Side-chain replacements in a minibinder against the copper chaperone PCu(A)C

The starting design is a 78-residue minibinder that rests three helices against the copper chaperone PCu(A)C from Brevundimonas. All structures and binding effects described here come from computation, not from laboratory measurement.

Target sequence: MFKRALTLTASLAMLAASPAIAEEPASAGPLDLTRRIVASSGAAGEDSAGYVRIRNGSPVADELVGVSCACAERVEFHRINRGPDGVSMDADPIWIVPGRGTLEVRPGSDLHFMLIRFDPTEAAAGQVRLTFRFRDAGAVEADFALTGDSRAAWAAFD

Starting design: MTPEDKRFNKRIENHLDELAEELADAAERLGDDEFHDLVREAVEELAERKGVNLSKAYVNVMTAKLMELAMEVAEARR

Co-folded model of the target and the binder:
């Protein structure tokens, strides 16, 4: 009787099968992109936050000037600002990747990028492909792991 | 922004700081899953109290932010 139900039980175990982070290397010249994560609920048409660590081996700073994905209408760079007038999420036009330094866009920081109207049907093998555009290093495609909510993204970024 | 709007925004910031202070012990005592669920409930309760319907993406981002704030408070208390 439940031999057919074992198939369903194996399907439930799929919740643990998604990779915590994208595993393939992603580089743009001296820039190395790690911890490539999209925190997605899986619902089509909702926004989803994304995270990344960008290490720059060059002594010269670079600028992240754009991100795009077939999986989203657009990608916005967000900054959480806290001050005497309250909390807001403001859009930044660019982000700086410091020379011999790291741009850390991680869960809990002030920074995230937002995939506006995210389409999870664009995912393949639990990943979506984003194009990062740097002023100096140029364009690079990088695979991002879909992790789920903030709990999964927080854990995966460790 | 009106003076009332500015007062409202300022009170939201104070609530986040107050929640971070209240959550600091939990940040050190709970496992990550339990701590996350507690913090998410706090974010959702704040939104309900303010009469705001937050998107899932906003809740996800702010939950992570409040976890970080609570951990910073806990670290500062050592």
């Amino acid at each position: 009787m439940f031999k057919r139900a074992l198939t369903l039980t194996a399907s439930l175990a799929m919740l643990a099968a998604s990779p915590a982070i994208a595993e393939e290397p992603a580089s743009a010249g001296p820039l190395d992109l790690t911890r490539r994560i999209v925190a997605s609920s899986g619902a089509a048409g909702e926004d989803s936050a994304g995270y990344v660590r960008i290490r720059n081996g060059s002594p010269v700073a670079d600028e992240l000037v754009g991100v795009s994905c077939a999986c989203a209408e657009r990608v916005e760079f967000h900054r959480i600002n806290r001050g005497p007038d309250g909390v807001s999420m403001d859009a930044d036009p660019i982000w700086i990747v410091p020379g011999r330094g790291t741009l850390e866009v991680r869960p809990g920081s002030d920074l995230h990028f937002m995939l506006i109207r995210f389409d999870p049907t664009e995912a393949a093998a639990g990943q979506v492909r984003l194009t990062f555009r740097f002023r100096d290093a140029g364009a690079v495609e990088a695979d991002f792991a879909l992790t789920g909510d903030s709990r999964a993204a927080w854990a995966a970024f460790d | 922004m009106t003076p009332e709007d500015k007062r409202f925004n300022k009170r939201i910031e104070n609530h986040l700081d107050e929640l971070a202070e209240e959550l600091a012990d939990a940040a050190e005592r709970l496992g990550d899953d339990e701590f996350h669920d507690l913090v998410r409930e706090a974010v959702e309760e704040l939104a309900e109290r303010k009469g705001v319907n937050l998107s899932k993406a906003y809740v996800n981002v702010m939950t992570a932010k409040l976890m970080e704030l609570a951990m910073e408070v806990a670290e500062a208390r050592r």

Binder helix 3 supplies most of the interface, lying across target strand residues I80, M89, H112 and M114, the loop from R106 to D110, and the helical residue W154. On helix 1, binder E13 and D17 form salt bridges with target R82. On helix 2, binder H36 hydrogen-bonds to target S150 and the backbone of R151.

Each round makes its replacements in the best design so far. Replaced residues always belong to the binder, and the partners they touch belong to the target.

1. Binder K10 grazes target D85 and G86, while K65 touches I80, bonds to the G108 backbone and pairs with D110. Does K10R + K65F make the binder stick better? No, predicted binding stays roughly where it was, and the starting design remains. R10 has no lasting contact, and F65 lies against target I80 and R82. Ring packing may offset the lost polar bonds.

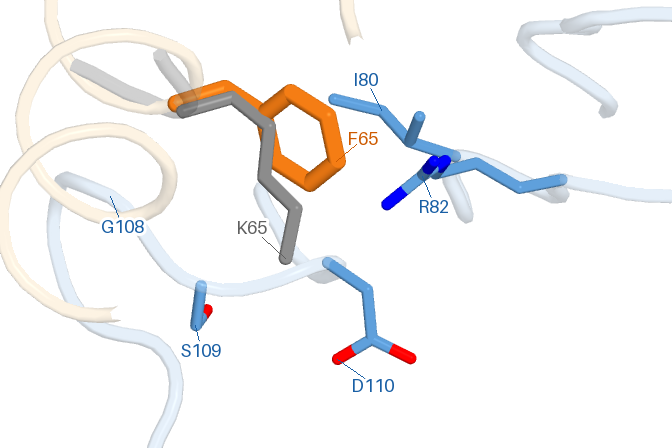
K65F, with the old side chain gray, the new one orange, and target I80, R82, G108 and D110 blue. Dashes in these pictures mark polar contacts in a single prediction; a bond that most other predictions lack is treated as absent in the text.

2. Binder R11 on helix 1 has no regular partner, whereas K65 reaches target I80, G108 and D110. How does R11I + K65R alter the interaction? The predicted interaction is enhanced, and both replacements carry forward. R65 keeps the I80 contact and G108 backbone bond and rests against S109 and D110, without the salt bridge. Arginine's broad end may fit this loop better, though I11, also without a partner, could help indirectly.

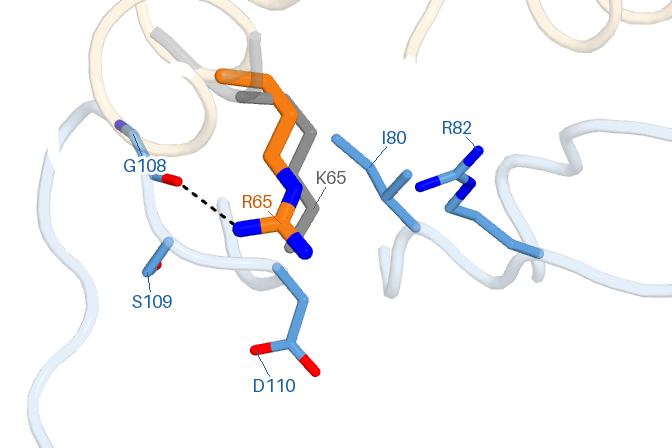
K65R beside target I80, G108, S109 and D110.

3. Binder L16 on helix 1 leans on target R82, and L69 on helix 3 has no stable contact. What is the effect of L16F + L69Q? Neutral, by prediction, so neither is kept. F16 still meets R82 and Q69 only brushes it, suggesting that the ring adds little to what leucine provides.

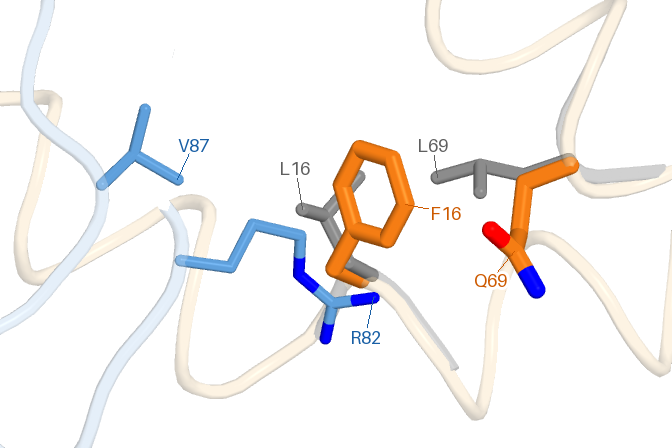
L16F + L69Q near target R82 and V87.

4. On helix 3, binder K56 skims target S41 and E46, and A64 sits against P107 and W154. Would you expect K56T + A64D to destabilise the complex? Yes, the modelled complex is destabilised, and the pair is dropped. T56 contacts S41, while D64 keeps W154 but loses P107. A charge beside these nonpolar rings may be costly unless it finds hydrogen-bond partners, although T56 could share the blame.

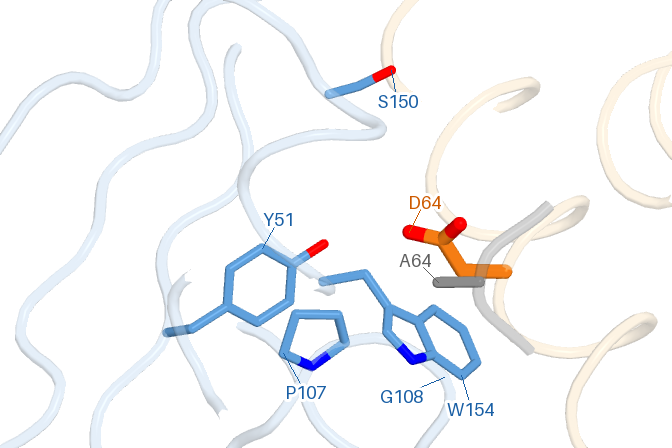
A64D among target Y51, P107, S150 and W154.

5. Binder M1, at the chain's start, touches target M89, and R65 holds I80 and the G108 loop. Does M1R + R65S tighten binding? No, it makes predicted binding far worse, and both are discarded. R1 forms a salt bridge with target E76, but S65 hardly reaches I80 or G108, and binder E13 and L16 lose target R82. Serine is plausibly too short here, though its effect cannot be separated from that of R1.

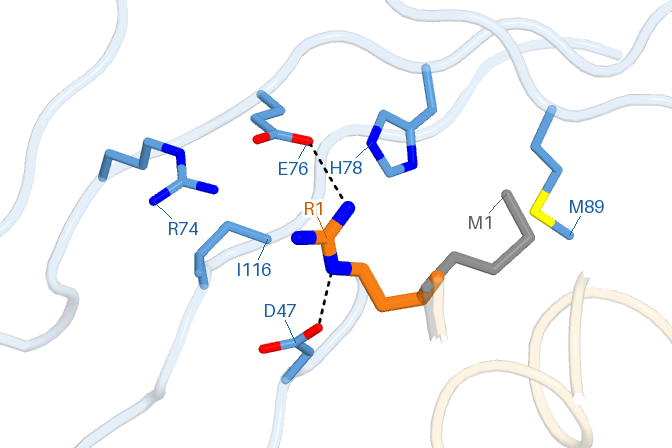
M1R near target E76, H78 and M89.

6. On helix 1, binder F8 has no lasting contact, while E13 pairs with target R82 and touches G86 and V87. How does F8N + E13L change the interaction? The computed interaction is greatly enhanced, making this the best design so far. L13 nestles against target I80, V87, S88 and M89, a largely nonpolar strand surface that probably suits leucine better than glutamate. Binder M1 also gains target E76, H78 and D90, while binder N9 and I12 release V87. N8 has no steady partner but may influence how the helix sits.

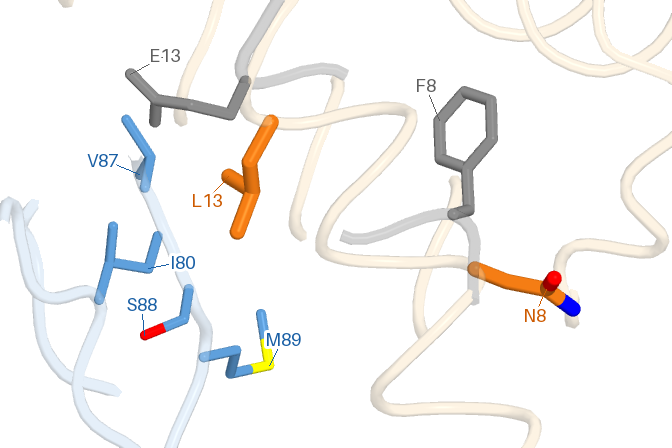
F8N + E13L with target I80, V87, S88 and M89, the old binder laid onto the new pose.

7. Binder A64 meets target P107 and W154, while R65 contacts I80, G108 and S109, close to the like charge of R82. What does A64M + R65Y do to binding? The prediction is neutral, and neither stays. M64 additionally reaches target Y51, S150 and A153. Y65 keeps I80 and S109 and hydrogen-bonds to R82 instead of G108. Binder E68 loses target W154, so gains and losses may cancel.

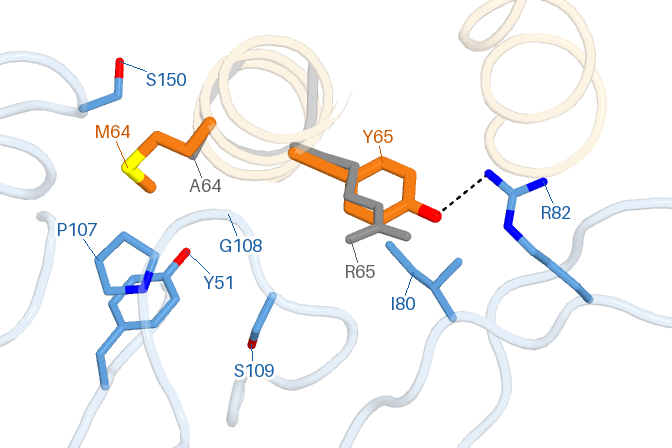
A64M + R65Y among target Y51, I80, R82, P107 and S109.

8. Binder N9 on helix 1 rests on target M89, and A64 on P107 and W154. Should N9A + A64M destabilise the complex? No, predicted stability stays about the same, and the pair is set aside. A9 scarcely reaches M89. M64 again spreads to target Y51, S150 and A153 as binder E68 loses W154, suggesting room for methionine but no clear benefit.

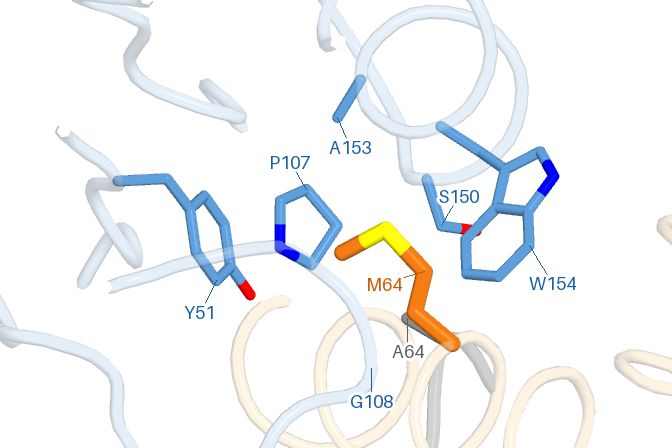
A64M beside target Y51, P107, S150, A153 and W154.

9. Binder N14 hydrogen-bonds to the backbone of target V87, and H36 to S150 and the R151 backbone. Does N14E + H36Y help the binder stick? No, predicted binding hardly moves, so neither is adopted. E14 lets go of V87, and Y36 keeps both neighbours but loses the backbone bond. The pose shifts, and new bonds, including a salt bridge from binder D33 to target R151, may compensate.

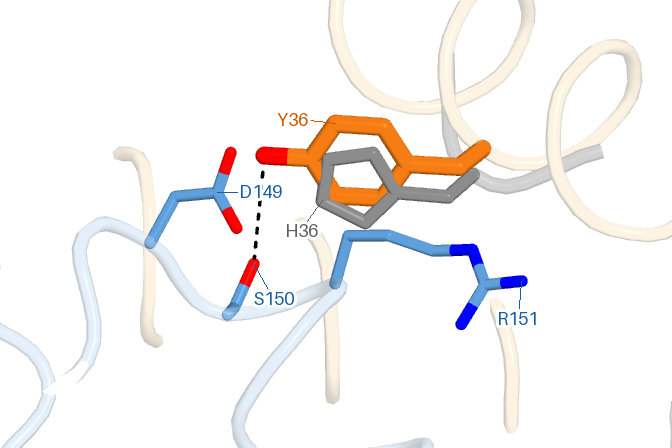
H36Y beside target D149, S150 and R151.

10. Binder D32 on helix 2 grazes target W154, while E68 on helix 3 pairs with R106 and touches G108 and W154. How does D32M + E68L affect the interaction? It leaves the modelled interaction essentially unaltered and is not retained. M32 remains peripheral, and L68 keeps the packing without the salt bridge. Binder R65 now pairs with target D110, perhaps making up the difference.

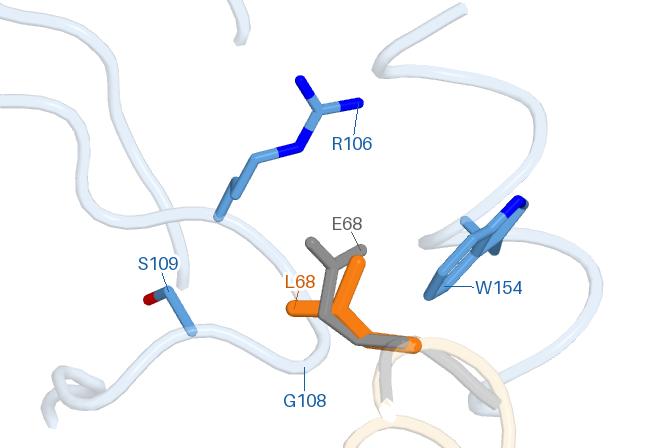
E68L near target R106, G108 and W154.

11. Binder D33 on helix 2 lies against target R151, and T63 on helix 3 brushes S150. What verdict describes the effect of D33S + T63S? Neutral is the prediction, and the best design so far stands. Each serine only skims the same partner, which suggests that neither original side chain is essential.

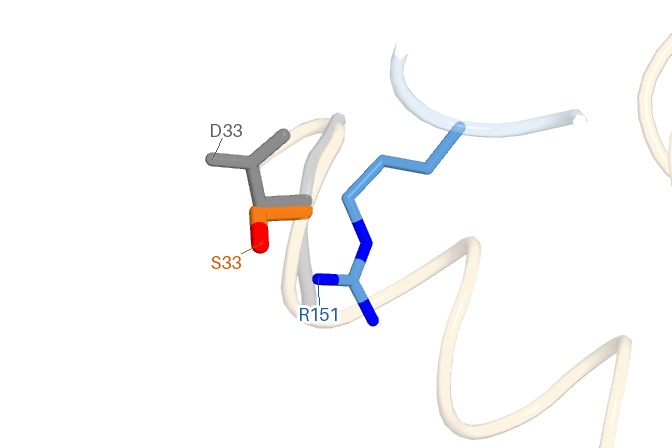
D33S beside target R151.

12. Binder H36 bonds to target S150 and R151, and R65 engages I80, G108 and S109. Would H36V + R65H destabilise the complex? No, computed stability is about the same, and neither carries forward. V36 touches target F2 and R151 without hydrogen bonds, while H65 keeps I80 and bonds to the G108 and S109 backbones. The bonds at binder position 36 appear dispensable, unless H65 masks their loss.

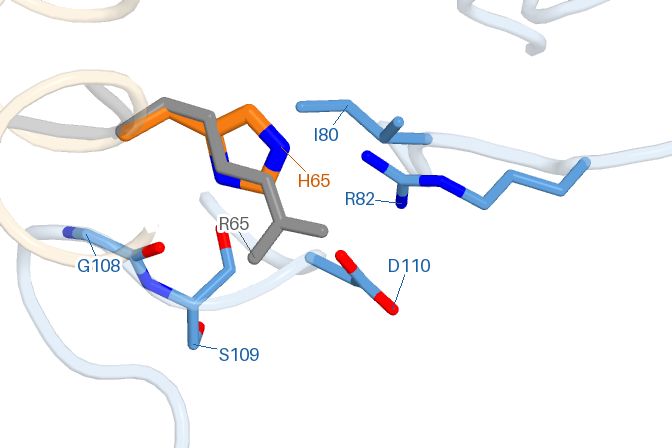
R65H with target I80, G108 and S109.

13. On helix 3, binder N60 touches target S150, and A64 touches P107 and W154. Does N60E + A64D improve binding? No, predicted binding stays roughly level, and the pair is left behind. E60 bonds to the S150 backbone but approaches the negative D149. D64 keeps both contacts and hydrogen-bonds to S150 and W154. Those bonds may explain why aspartate fares better than in round 4, though the accompanying replacement and parent design also differ.

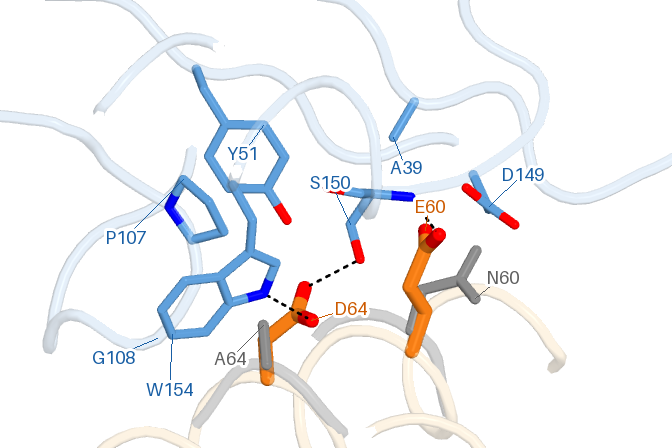
N60E + A64D among target P107, D149, S150 and W154.

14. On helix 1, binder K6 bonds to the target M89 backbone and pairs with D90, while L13 covers I80 and V87 through M89. How does K6N + L13W alter the interaction? The predicted interaction is greatly diminished, and both are dropped. N6 loses both bonds, W13 retains only I80 and V87, and binder M1 leaves target H78 and D90. Tryptophan may be too bulky, and losing lysine's reach and charge could matter as much.

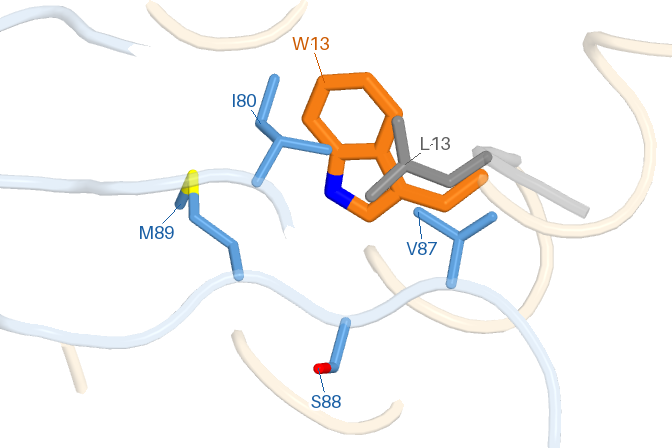
L13W against target I80, V87, S88 and M89.

15. On helix 2, binder D32 just reaches target W154, and D37 forms a salt bridge with R151. What is the effect of D32M + D37N? Neutral, as computed, so neither is kept. M32 settles against R151 and N37 disengages. Binder D33 takes over the salt bridge, so neighbouring acids can apparently stand in for each other.

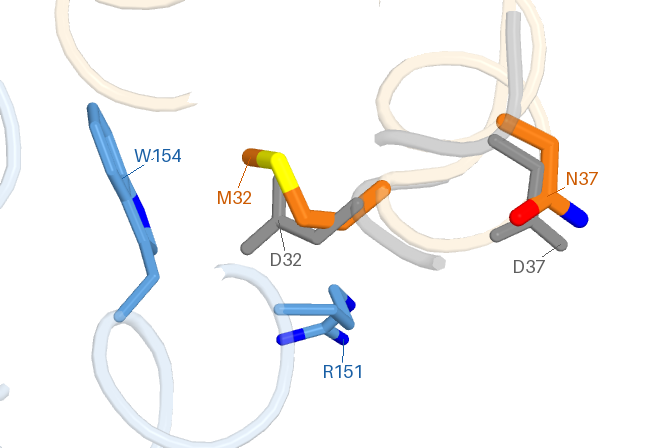
D32M + D37N near target R151 and W154.

16. Binder K10 hydrogen-bonds to the backbone of target loop residue D85, and F35 on helix 2 has no regular partner. Would you expect K10R + F35L to destabilise the complex? No, predicted stability is little changed, and the best design so far remains. R10 makes the same bond and L35 stays unengaged, so either long, basic side chain seems adequate at position 10.

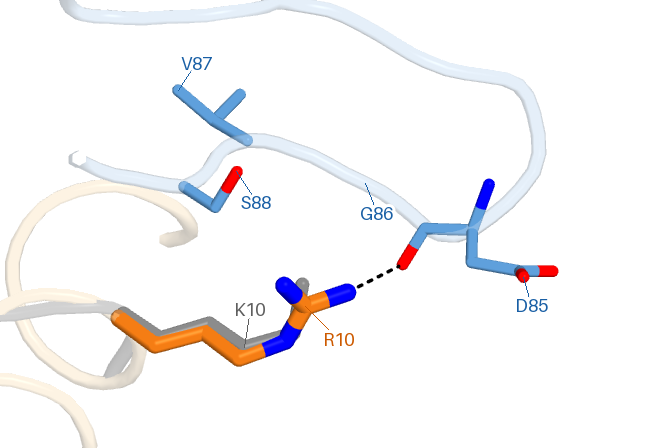
K10R beside target D85, G86 and V87.

17. Binder L13 rests on target I80 and V87 through M89, and A57 on helix 3 meets D47 and M114. Does L13F + A57L make the binder hold on better? No, predicted binding is far worse, and the pair is discarded. F13 loses S88, and L57 adds S48 and A49. Binder M1 loses target D90, and binder K6 its bond to M89. Either larger side chain may push the binder out of a close fit.

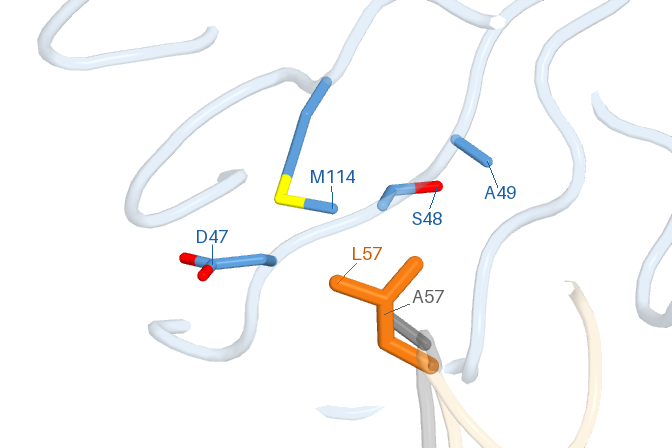
A57L against target D47, S48, A49 and M114.

18. Binder M1 bonds through its backbone to target E76 and touches H78, M89 and D90, while D32 skims W154. How does M1L + D32Y change the interaction? The predicted interaction is about unaltered, and neither is adopted. L1 reproduces methionine's contacts. Y32 lies against R151 and W154 and bonds to the R151 backbone, a gain perhaps offset by binder K6 losing its bond to target M89.

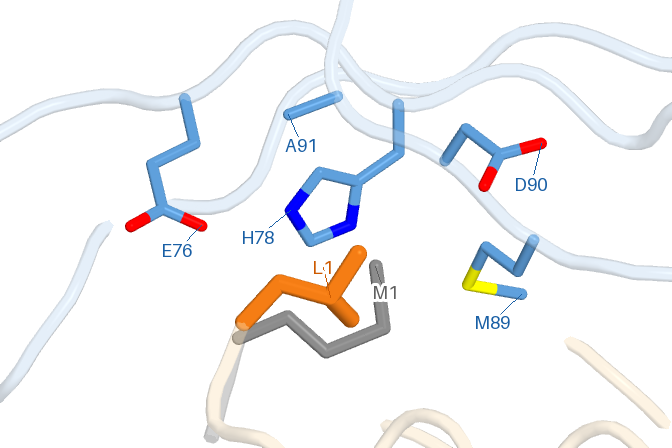
M1L beside target E76, H78, M89 and D90.

The best design overall comes from round 6 and carries F8N + R11I + E13L + K65R. It is predicted to bind far better than the start, and its interface is modelled with confidence.

Final design: MTPEDKRNNKIILNHLDELAEELADAAERLGDDEFHDLVREAVEELAERKGVNLSKAYVNVMTARLMELAMEVAEARR

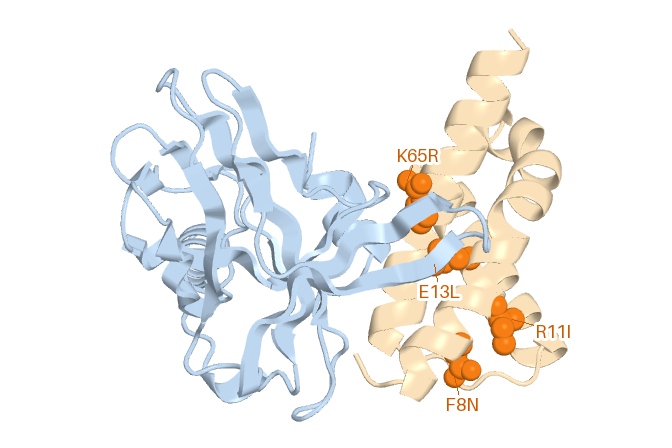
The final complex, with the target pale blue, the binder pale orange and side chains that differ from the start as orange spheres.

On helix 1, the predictions favor a medium-sized aliphatic side chain, leucine, at binder position 13, facing target I80, V87 and M89. Around it, the best design has polar side chains at positions 6, 10 and 14 bonding to the target backbone, and an acid at 17 pairing with target R82. Methionine or leucine serves at position 1.

On helix 3, they favor a side chain at binder position 65 large enough to reach target I80. Arginine is retained, with tyrosine and histidine faring similarly. Alanine fits at 57 and 64, while binder Y58, V61, M67 and M71, never varied, supply packing from target M89 and H112 across to W154. Helix 2 tolerates varied chemistry near target R151 without a predicted gain.

The predictions argue against aromatic rings at binder position 13, shortening K6, enlarging A57, serine at 65, and an aspartate lacking hydrogen-bond partners at 64. Every replacement comes paired with another, so these preferences remain inferences, and M1R and K56T also deserve caution.